The target is a serine/threonine-protein phosphatase from Mycoplasmatota.

Target sequence: MPLQIRFSSNIGSVRNENQDYAGYYQKQNLILGVVCDGMGGHNNGSIASKTAVETLIEHFKTTDIETYKSTDKKLIQNWFNEGIYKIDKKMKELVLEDENNADMGTTLITFLYFIEEEETYVFNIGDSRAYLYNGFLHQISQDQNVMNYFINEENMNPETAGKIIGWDRLTSSLGPNKTKNIDTFVIHKDSKIKKLILTTDGLHTFVPKPIFEYILQQKNTSLAEKIELLLQKAIELKSNDNLTCLIMEVE

Starting nanobody, numbered sequentially along the chain like the target: QVQLVESGGGLVQAGGSLRLSCAASGFTGPIIYLRWYRQAPGKEREWVAAILAAQGDTYYADSVKGRFTISRDNAKNTVYLQMNSLKPEDTAVYYCNVKANIGGSTTEDYWGQGTQVTVSA

Predicted structure:
């Protein structure tokens, strides 16, 4: 089965700048996909998201991660933590060059796919999302926002938590002056992944699951066309943000 | 070793004020949440206030909004709860809580031993 990876990013109909950034790289038995949703004024979000993606990809290229067993969760976690440290260091260098960069921040959603083992690591900072598709769409990551804080940590009723002013504000993000918490998820081959999907909230907040699934299952539509249909559907459904989708298709 | 030590509790008349302090030490990983909880006799522990670390935003239970203020002094590594306009129903043991990352996706809650607040009519 030939693997395909495609992504597309769209400024959307409201914003003056696209602060999303995406990338991927294959190295032997491993595929890394990454999507970042940048935030901050004066294009600082674009600087943050681009820095995060490019630095993590460079970390993947230049380290010996391909020598790790997919079952050695501690080594893989430490590898990712080192990548995040490199991103943080690079962002602090950018602040030294221009203090206006100090408010930069970004989400980060990543998969690391072991091709032969069919095992996946997902790393999340923020409210961008990872899904798997195996005939149905399953969200892998959990949004790190105020609403989910109150649901998970304080056992608040989801309807009540969703009404909190600021419910969608992040509780975790990547940046020189941001506090981060890394969520890690491991997906085993029994999940029978057909597609791995990374999105920013400009897409996934607006496209309902049934429509998302309908577009993904179309047999006579290329992967690139599926991604564009998803972005356009979110715009039709009044998305007011930058929109990004990256899909790795196994089958 | 992680330690959280609360102080500042005591007996106060209704309408009065108290300031609780929580001295924090020994953390090896990043702090994610800074919180106050309370437990009245015969009741379950309830959340009172939080600082959610990403932007430093503060949140309060409805029963204390406008009367209580949570704050942090990074230089002293101390969390505070300023309690104004106290009511008899605020009588409880107040607990400081810190949730911190201890590696990867693993987090841990740390609790103080509590400080008694008693509000007399």
């Amino acid at each position: 089965m030939p693997l395909q990876i495609r992504f597309s990013s769209n400024i959307g109909s409201v914003r003056n700048e696209n602060q999303d950034y995406a990338g991927y790289y294959q190295k032997q038995n491993l595929i890394l996909g990454v999507v970042c949703d940048g935030m901050g004024g004066h294009n600082n979000g674009s600087i943050a998201s681009k820095t995060a993606v490019e630095t993590l990809i460079e970390h993947f290229k230049t380290t010996d991660i391909e020598t790790y067993k997919s079952t050695d969760k501690k080594l893989i976690q430490n590898w990712f933590n080192e990548g995040i440290y490199k991103i943080d260091k690079k962002m602090k260098e950018l602040v030294l060059e221009d203090e206006n960069n100090a408010d930069m921040g970004t989400t980060l959603i990543t998969f690391l796919y072991f091709i032969e083992e069919e095992e996946t690591y997902v790393f999340n900072i923020g409210d961008s999302r990872a899904y798997l598709y195996n005939g149905f769409l399953h969200q892998i990551s959990q949004d790190q926002n105020v609403m989910n804080y109150f649901i998970n940590e304080e056992n608040m009723n989801p309807e009540t938590a969703g009404k909190i002013i600021g419910w969608d504000r992040l509780t975790s993000s990547l940046g020189p002056n941001k506090t981060k918490n890394i969520d890690t998820f491991v997906i085993h081959k029994d999940s029978k992944i057909k597609k791995l999907i990374l999105t920013t909230d400009g897409l996934h907040t607006f496209v309902p699951k049934p429509i998302f699934e309908y577009i993904l299952q179309q047999k006579n539509t290329s992967l690139a066309e599926k991604i564009e249909l998803l972005l356009q559907k979110a715009i039709e459904l009044k998305s007011n943000d930058n929109l990004t989708c990256l899909i790795m298709e196994v089958e | 070793q992680v330690q959280l030590v609360e102080s500042g509790g005591g007996l106060v008349q209704a309408g009065g004020s108290l300031r609780l302090s929580c001295a924090a030490s020994g953390f090896t990983g990043p702090i994610i949440y800074l919180r106050w909880y309370r437990q009245a006799p015969g009741k379950e522990r309830e959340w009172v206030a939080a600082i959610l670390a990403a932007q430093g935003d503060t949140y309060y239970a409805d029963s204390v909004k406008g009367r209580f203020t949570i704050s942090r002094d990074n230089a002293k590594n101390t969390v505070y709860l300023q309690m104004n306009s106290l009511k008899p129903e605020d009588t409880a043991v107040y607990y400081c809580n810190v949730k911190a990352n201890i590696g990867g996706s693993t987090t841990e809650d740390y609790w103080g031993q509590g400080t008694q607040v008693t509000v007399s009519a």

All structures and changes in binding described here come from a computational model, and none has been observed experimentally.

The first variant, Y33I/Y59R, replaces two tyrosines of the starting design, which serves as the reference. Binder Y33, in CDR1, lies against target Y149 and E153, while binder Y59, in CDR2, rests on target V146, F150 and I164. In summary, predicted binding moves sharply downward. The model finds no reliable bound arrangement, so new contacts cannot be assigned. Isoleucine lacks the reach and flat face of tyrosine, and arginine brings a charge to a nonpolar patch. Either could be responsible.

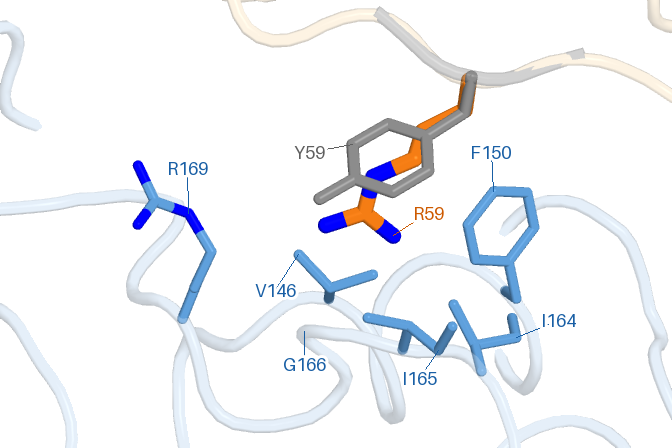
Y59R, overlaid on the earlier pose near target V146, F150, I164 and R169, with the old side chain gray, the new one orange and target residues blue. Here and below, any dashes link polar atoms that lie close in one sampled model; the discussion ignores those that don't recur across predictions.

R35L alters a CDR1 arginine that forms salt bridges with target E153 and E154 and both hydrogen-bonds to and leans on target Y149. With R35L in place, the target is predicted to be engaged far less well than by the reference. Again the binder cannot be placed with confidence. Leucine is short, neutral and unable to hydrogen-bond through its side chain, so it probably leaves the neighboring glutamates without their positive partner.

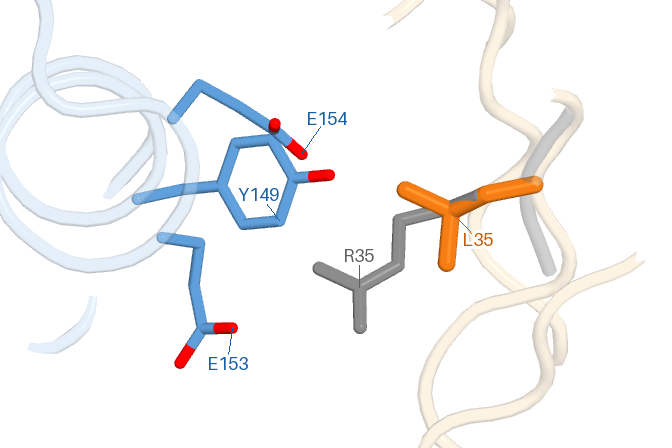
R35L, overlaid on the earlier pose beside target Y149, E153 and E154.

A53Q/Q55R/G104Y spans two loops. In CDR2, A53 sits against target T179 with a backbone hydrogen bond, and Q55 grazes target R169 and K178. In CDR3, G104 only brushes target Q77, N81 and I182. The predicted binding outlook is strongly positive, and this variant becomes the reference.

Y104 now lies against target N81, I84, Y85, K180 and I182, hydrogen-bonds to D88, and pairs its backbone with that of I182. Its neighbor, binder S105, gains contact with target Q77 and a hydrogen bond to N81. The CDR2 changes look less helpful: Q53 keeps only a light touch on T179, and R55 lies against R169 despite their like charges. A ring filling a site that glycine left vacant is the most plausible source of the gain, although the mutations are not separated here.

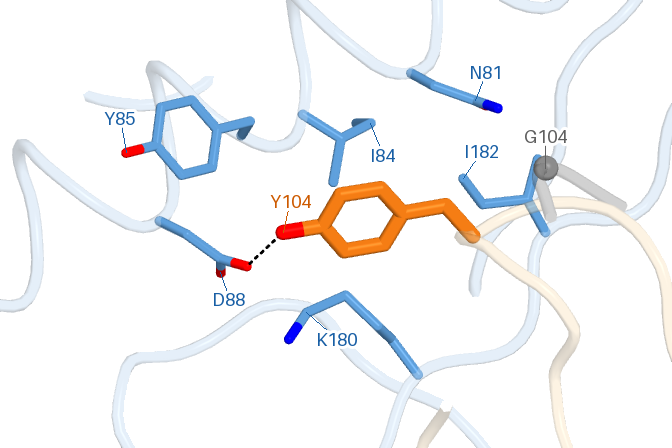
G104Y among target N81, I84, Y85, D88, K180 and I182, with the earlier binder overlaid on the variant's pose.

N101D makes an acid of a CDR3 amide that lightly touches target K180 and N181. Checked in silico, it looks like a large downgrade in binding. D101 keeps no lasting contact with the target, even with a lysine nearby. Binder S105 picks up target I182, but Y104 loses its packing against N81, I84 and Y85. The substitution seems to shift the loop and unseat the tyrosine.

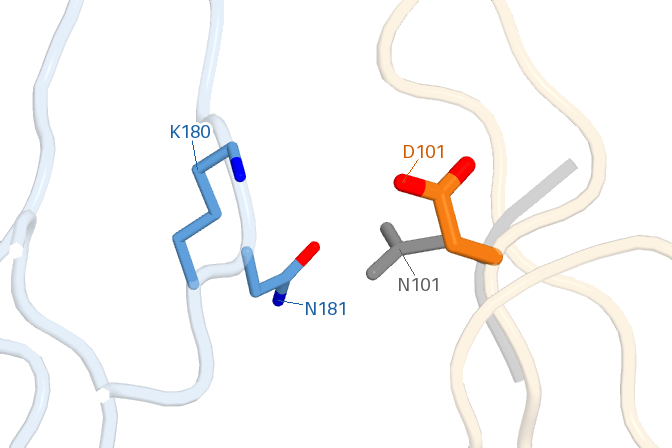
N101D near target K180 and N181.

I32L/L52I exchanges isomers at two positions. Binder I32, in CDR1, contacts target N181, and binder L52, in CDR2, contacts target Y149. By the model's estimate, the pair probably leaves the binder holding the target more tightly, and both mutations are carried forward. Each residue keeps its partner and adds another, with L32 reaching target T179 and I52 reaching target T171. Moving a branch point may improve the fit without changing size or polarity, though the share of each mutation is unknown.

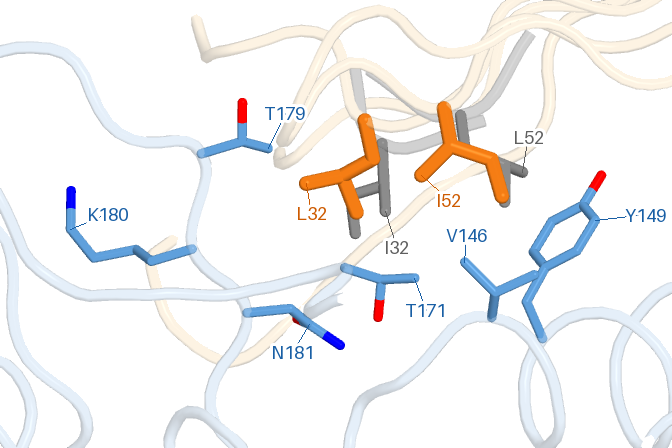
I32L and L52I with target Y149, T171, T179 and N181.

G56D adds a side chain at a CDR2 position that has no persistent contact with the target. Carrying G56D, the binder is predicted to be impaired relative to the reference. D56 makes no persistent contact either, so the interface offers no explanation. The loop may depend on backbone angles that glycine adopts more easily.

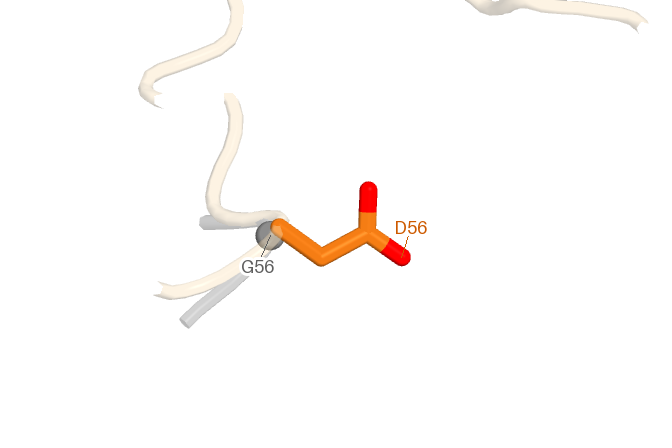
G56D, with no target residue close enough to be drawn.

Y33D changes only the CDR1 tyrosine that lies against target Y149 and E153. The computed direction for binding is steeply downward. No dependable model of the complex emerges. Aspartate removes the ring and would put a negative charge near E153. Since Y33I/Y59R also fares badly without adding an acid there, lost packing may matter as well as repulsion.

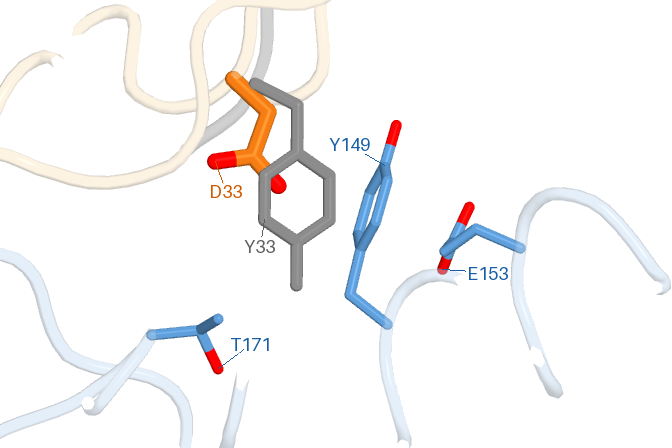
Y33D, overlaid on the earlier pose near target Y149, E153 and T171.

G103T replaces a CDR3 glycine that immediately precedes Y104 and makes no steady contact of its own. With G103T in place, the modelled binder engages the target better than the reference does, and the mutation is kept. T103 only skims target N81, which hardly accounts for the gain. A β-branched residue may restrict the loop in a shape that presents Y104 well.

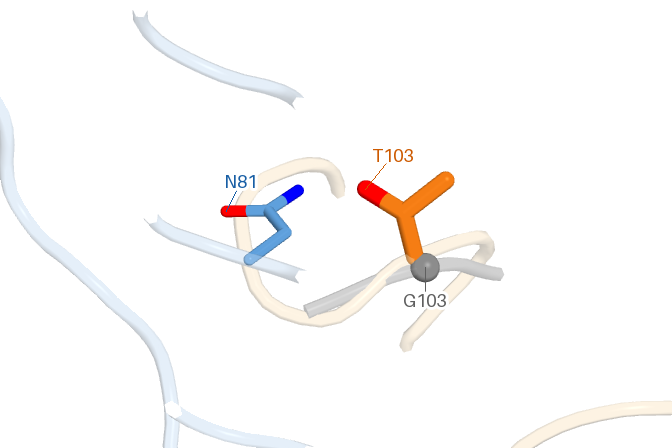
G103T beside target N81.

Y33L/Y104F alters a tyrosine in each of CDR1 and CDR3. Y33 contacts target Y149 and E153, and Y104 occupies the site around target I84, Y85 and I182, hydrogen-bonding to D88. The computed outlook for binding is strongly negative. L33 retains Y149 but loses E153, and binder R35 no longer hydrogen-bonds to Y149. F104 preserves the ring's packing and the backbone bond to I182, but has no hydroxyl to offer D88. Both changes could contribute, and the disturbance at R35 suggests that Y33 helps organize its surroundings.

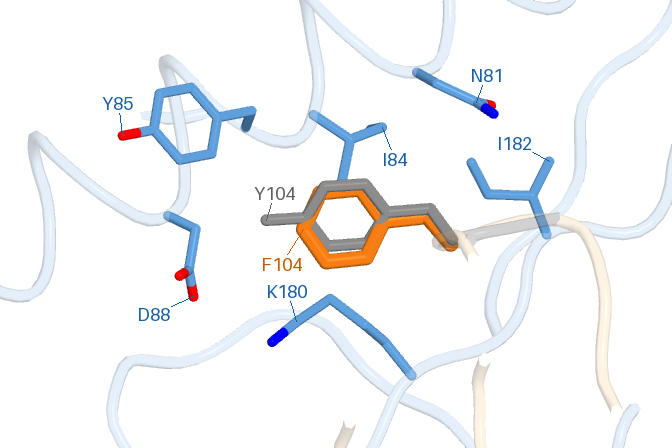
Y104F among target N81, I84, Y85, D88, K180 and I182.

S105G removes a small CDR3 side chain that rests on target Q77 and hydrogen-bonds to N81. Assessed in silico, it looks like a downgrade in binding. G105 makes only glancing contact with target K180, N181 and I182, and Y104 loses both its packing and its backbone bond with I182. The serine probably secures the loop against the target helix, whereas glycine lets it drift.

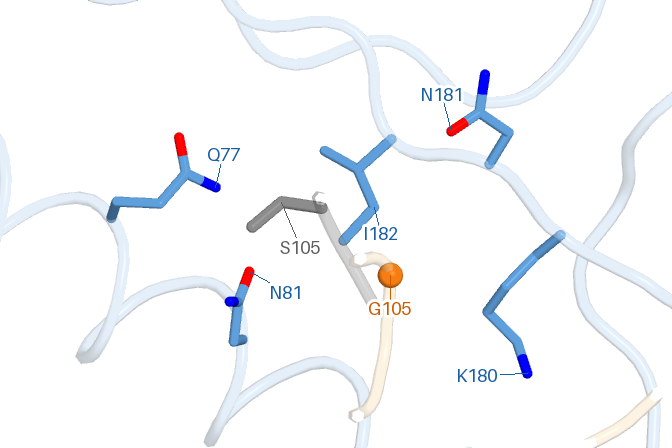
S105G with target Q77, N81, K180, N181 and I182.

N101H returns to the CDR3 asparagine, which in the current reference hydrogen-bonds to target N181. According to the model, it probably leaves the binder holding the target less tightly. H101 keeps that bond and adds another to the backbone of target K180, but binder L32 loses N181 and Y104 loses its bond to D88. The bulkier ring appears to gain locally at its neighbors' expense. As with N101D, a change at this position is felt at Y104.

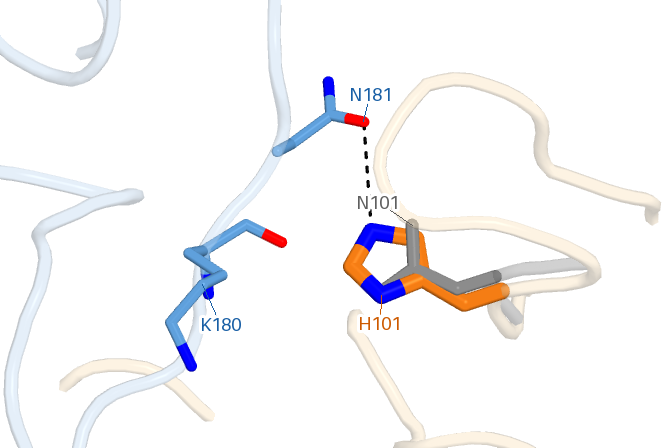
N101H beside target K180 and N181.

T106P changes a CDR3 threonine that has only a slight contact with target N181. Carrying T106P, the binder is greatly impaired in predicted binding. P106 has no steady target partner. Y104 gains a backbone hydrogen bond to target N81 but loses I84, while binder N101 loses its bond to N181 and binder Y59 loses I164. Proline restricts the backbone and lacks an amide hydrogen, so it may reshape CDR3 enough to shift the whole binder.

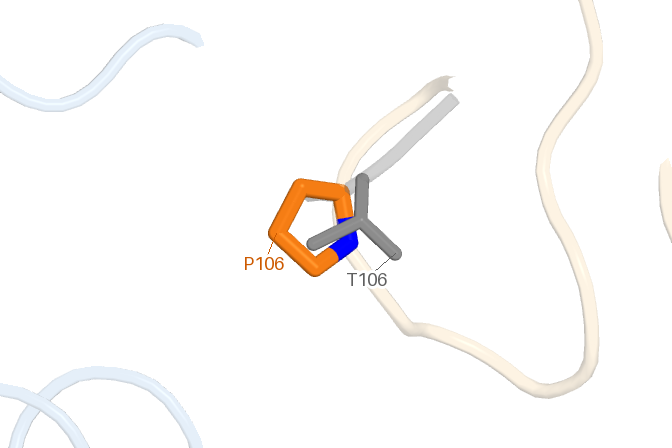
T106P, with no target residue near enough to be shown.

Y104N changes only the CDR3 tyrosine that packs against target N81, I84, Y85, K180 and I182 and bonds to D88. In short, predicted binding goes down. N104 still contacts I182 and keeps the backbone hydrogen bond to it, but the other contacts disappear. The backbone pairing thus seems not to need a ring, while covering the helix surface and reaching D88 apparently take a larger side chain.

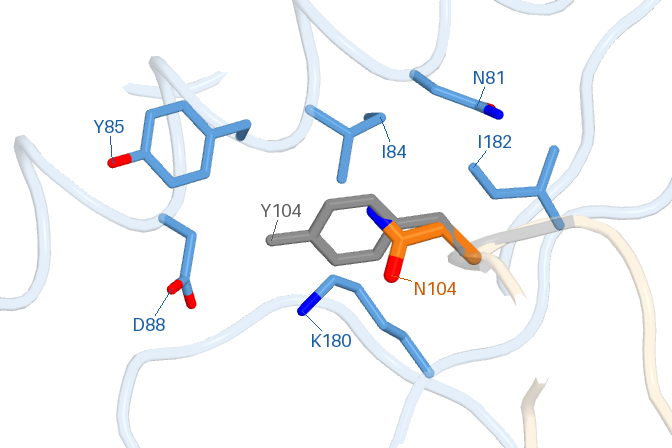
Y104N among target N81, I84, Y85, D88, K180 and I182.

I52L/Q53A/E108Y restores two starting residues in CDR2 and changes one in CDR3. I52 contacts target Y149 and T171, Q53 grazes target T179, and E108 has no stable target contact. With these mutations in place, the target is predicted to be engaged about as well as by the reference, which is retained. L52 keeps Y149 but gives up T171, A53 grazes T179, and Y108 finds no partner. Unless opposing effects cancel, these positions are tolerant, and the earlier gains probably owe little to I52 or Q53.

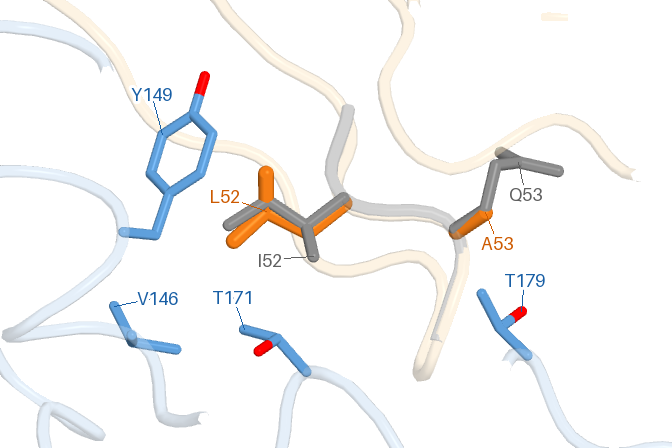
I52L and Q53A with target V146, Y149, T171 and T179.

L32D/Y33M changes adjacent CDR1 residues. L32 lies against target T179 and N181, and Y33 against target Y149 and E153. The predicted binding outlook is sharply negative. The model cannot settle on a trustworthy complex. Aspartate puts a charge where an aliphatic side chain packed, and flexible methionine may be a poor substitute for a flat ring, but their effects cannot be told apart.

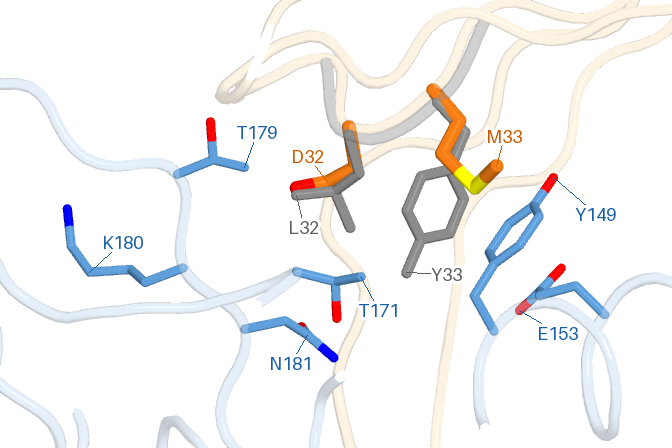
L32D and Y33M, overlaid on the earlier pose near target Y149, E153, T179 and N181.

The best design overall is the reference established by G103T. It carries I32L/L52I/A53Q/Q55R/G103T/G104Y, has a confidently modelled interface, and is predicted to bind far better than the starting nanobody.

Final sequence: QVQLVESGGGLVQAGGSLRLSCAASGFTGPILYLRWYRQAPGKEREWVAAIIQARGDTYYADSVKGRFTISRDNAKNTVYLQMNSLKPEDTAVYYCNVKANITYSTTEDYWGQGTQVTVSA

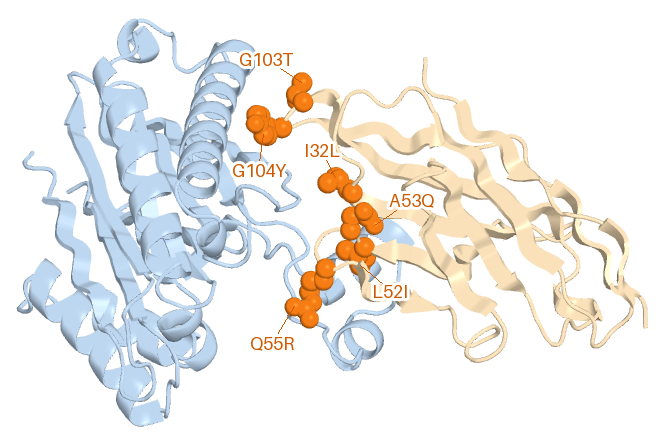
The whole final complex, with the target pale blue, the binder pale orange and the side chains that differ from the start as orange spheres.

Against the target helix bearing Y149, F150, E153 and E154, the predictions favor aromatic packing combined with positive charge. Binder R35 pairs with the glutamates, supported by K99, and every variant that replaces Y33 fares much worse. Binder Y37, W47 and Y59 extend this surface in the model, and D57 pairs with target R169, though none of these is tested alone. Aliphatic residues suit binder positions 32 and 52.

At the site formed by target N81, I84, Y85, D88 and I182, the predictions favor tyrosine at binder position 104, with its ring packed, its hydroxyl toward D88 and its backbone paired with I182. The surrounding loop does best with asparagine at 101, threonine at 103, serine at 105 and threonine at 106. The changes to avoid are loss of the ring at 33 or 104, leucine at 35, aspartate at 56, aspartate or histidine at 101, glycine at 105 and proline at 106. Several of these positions make little or no contact with the target, and they probably matter by holding the contacting residues in place.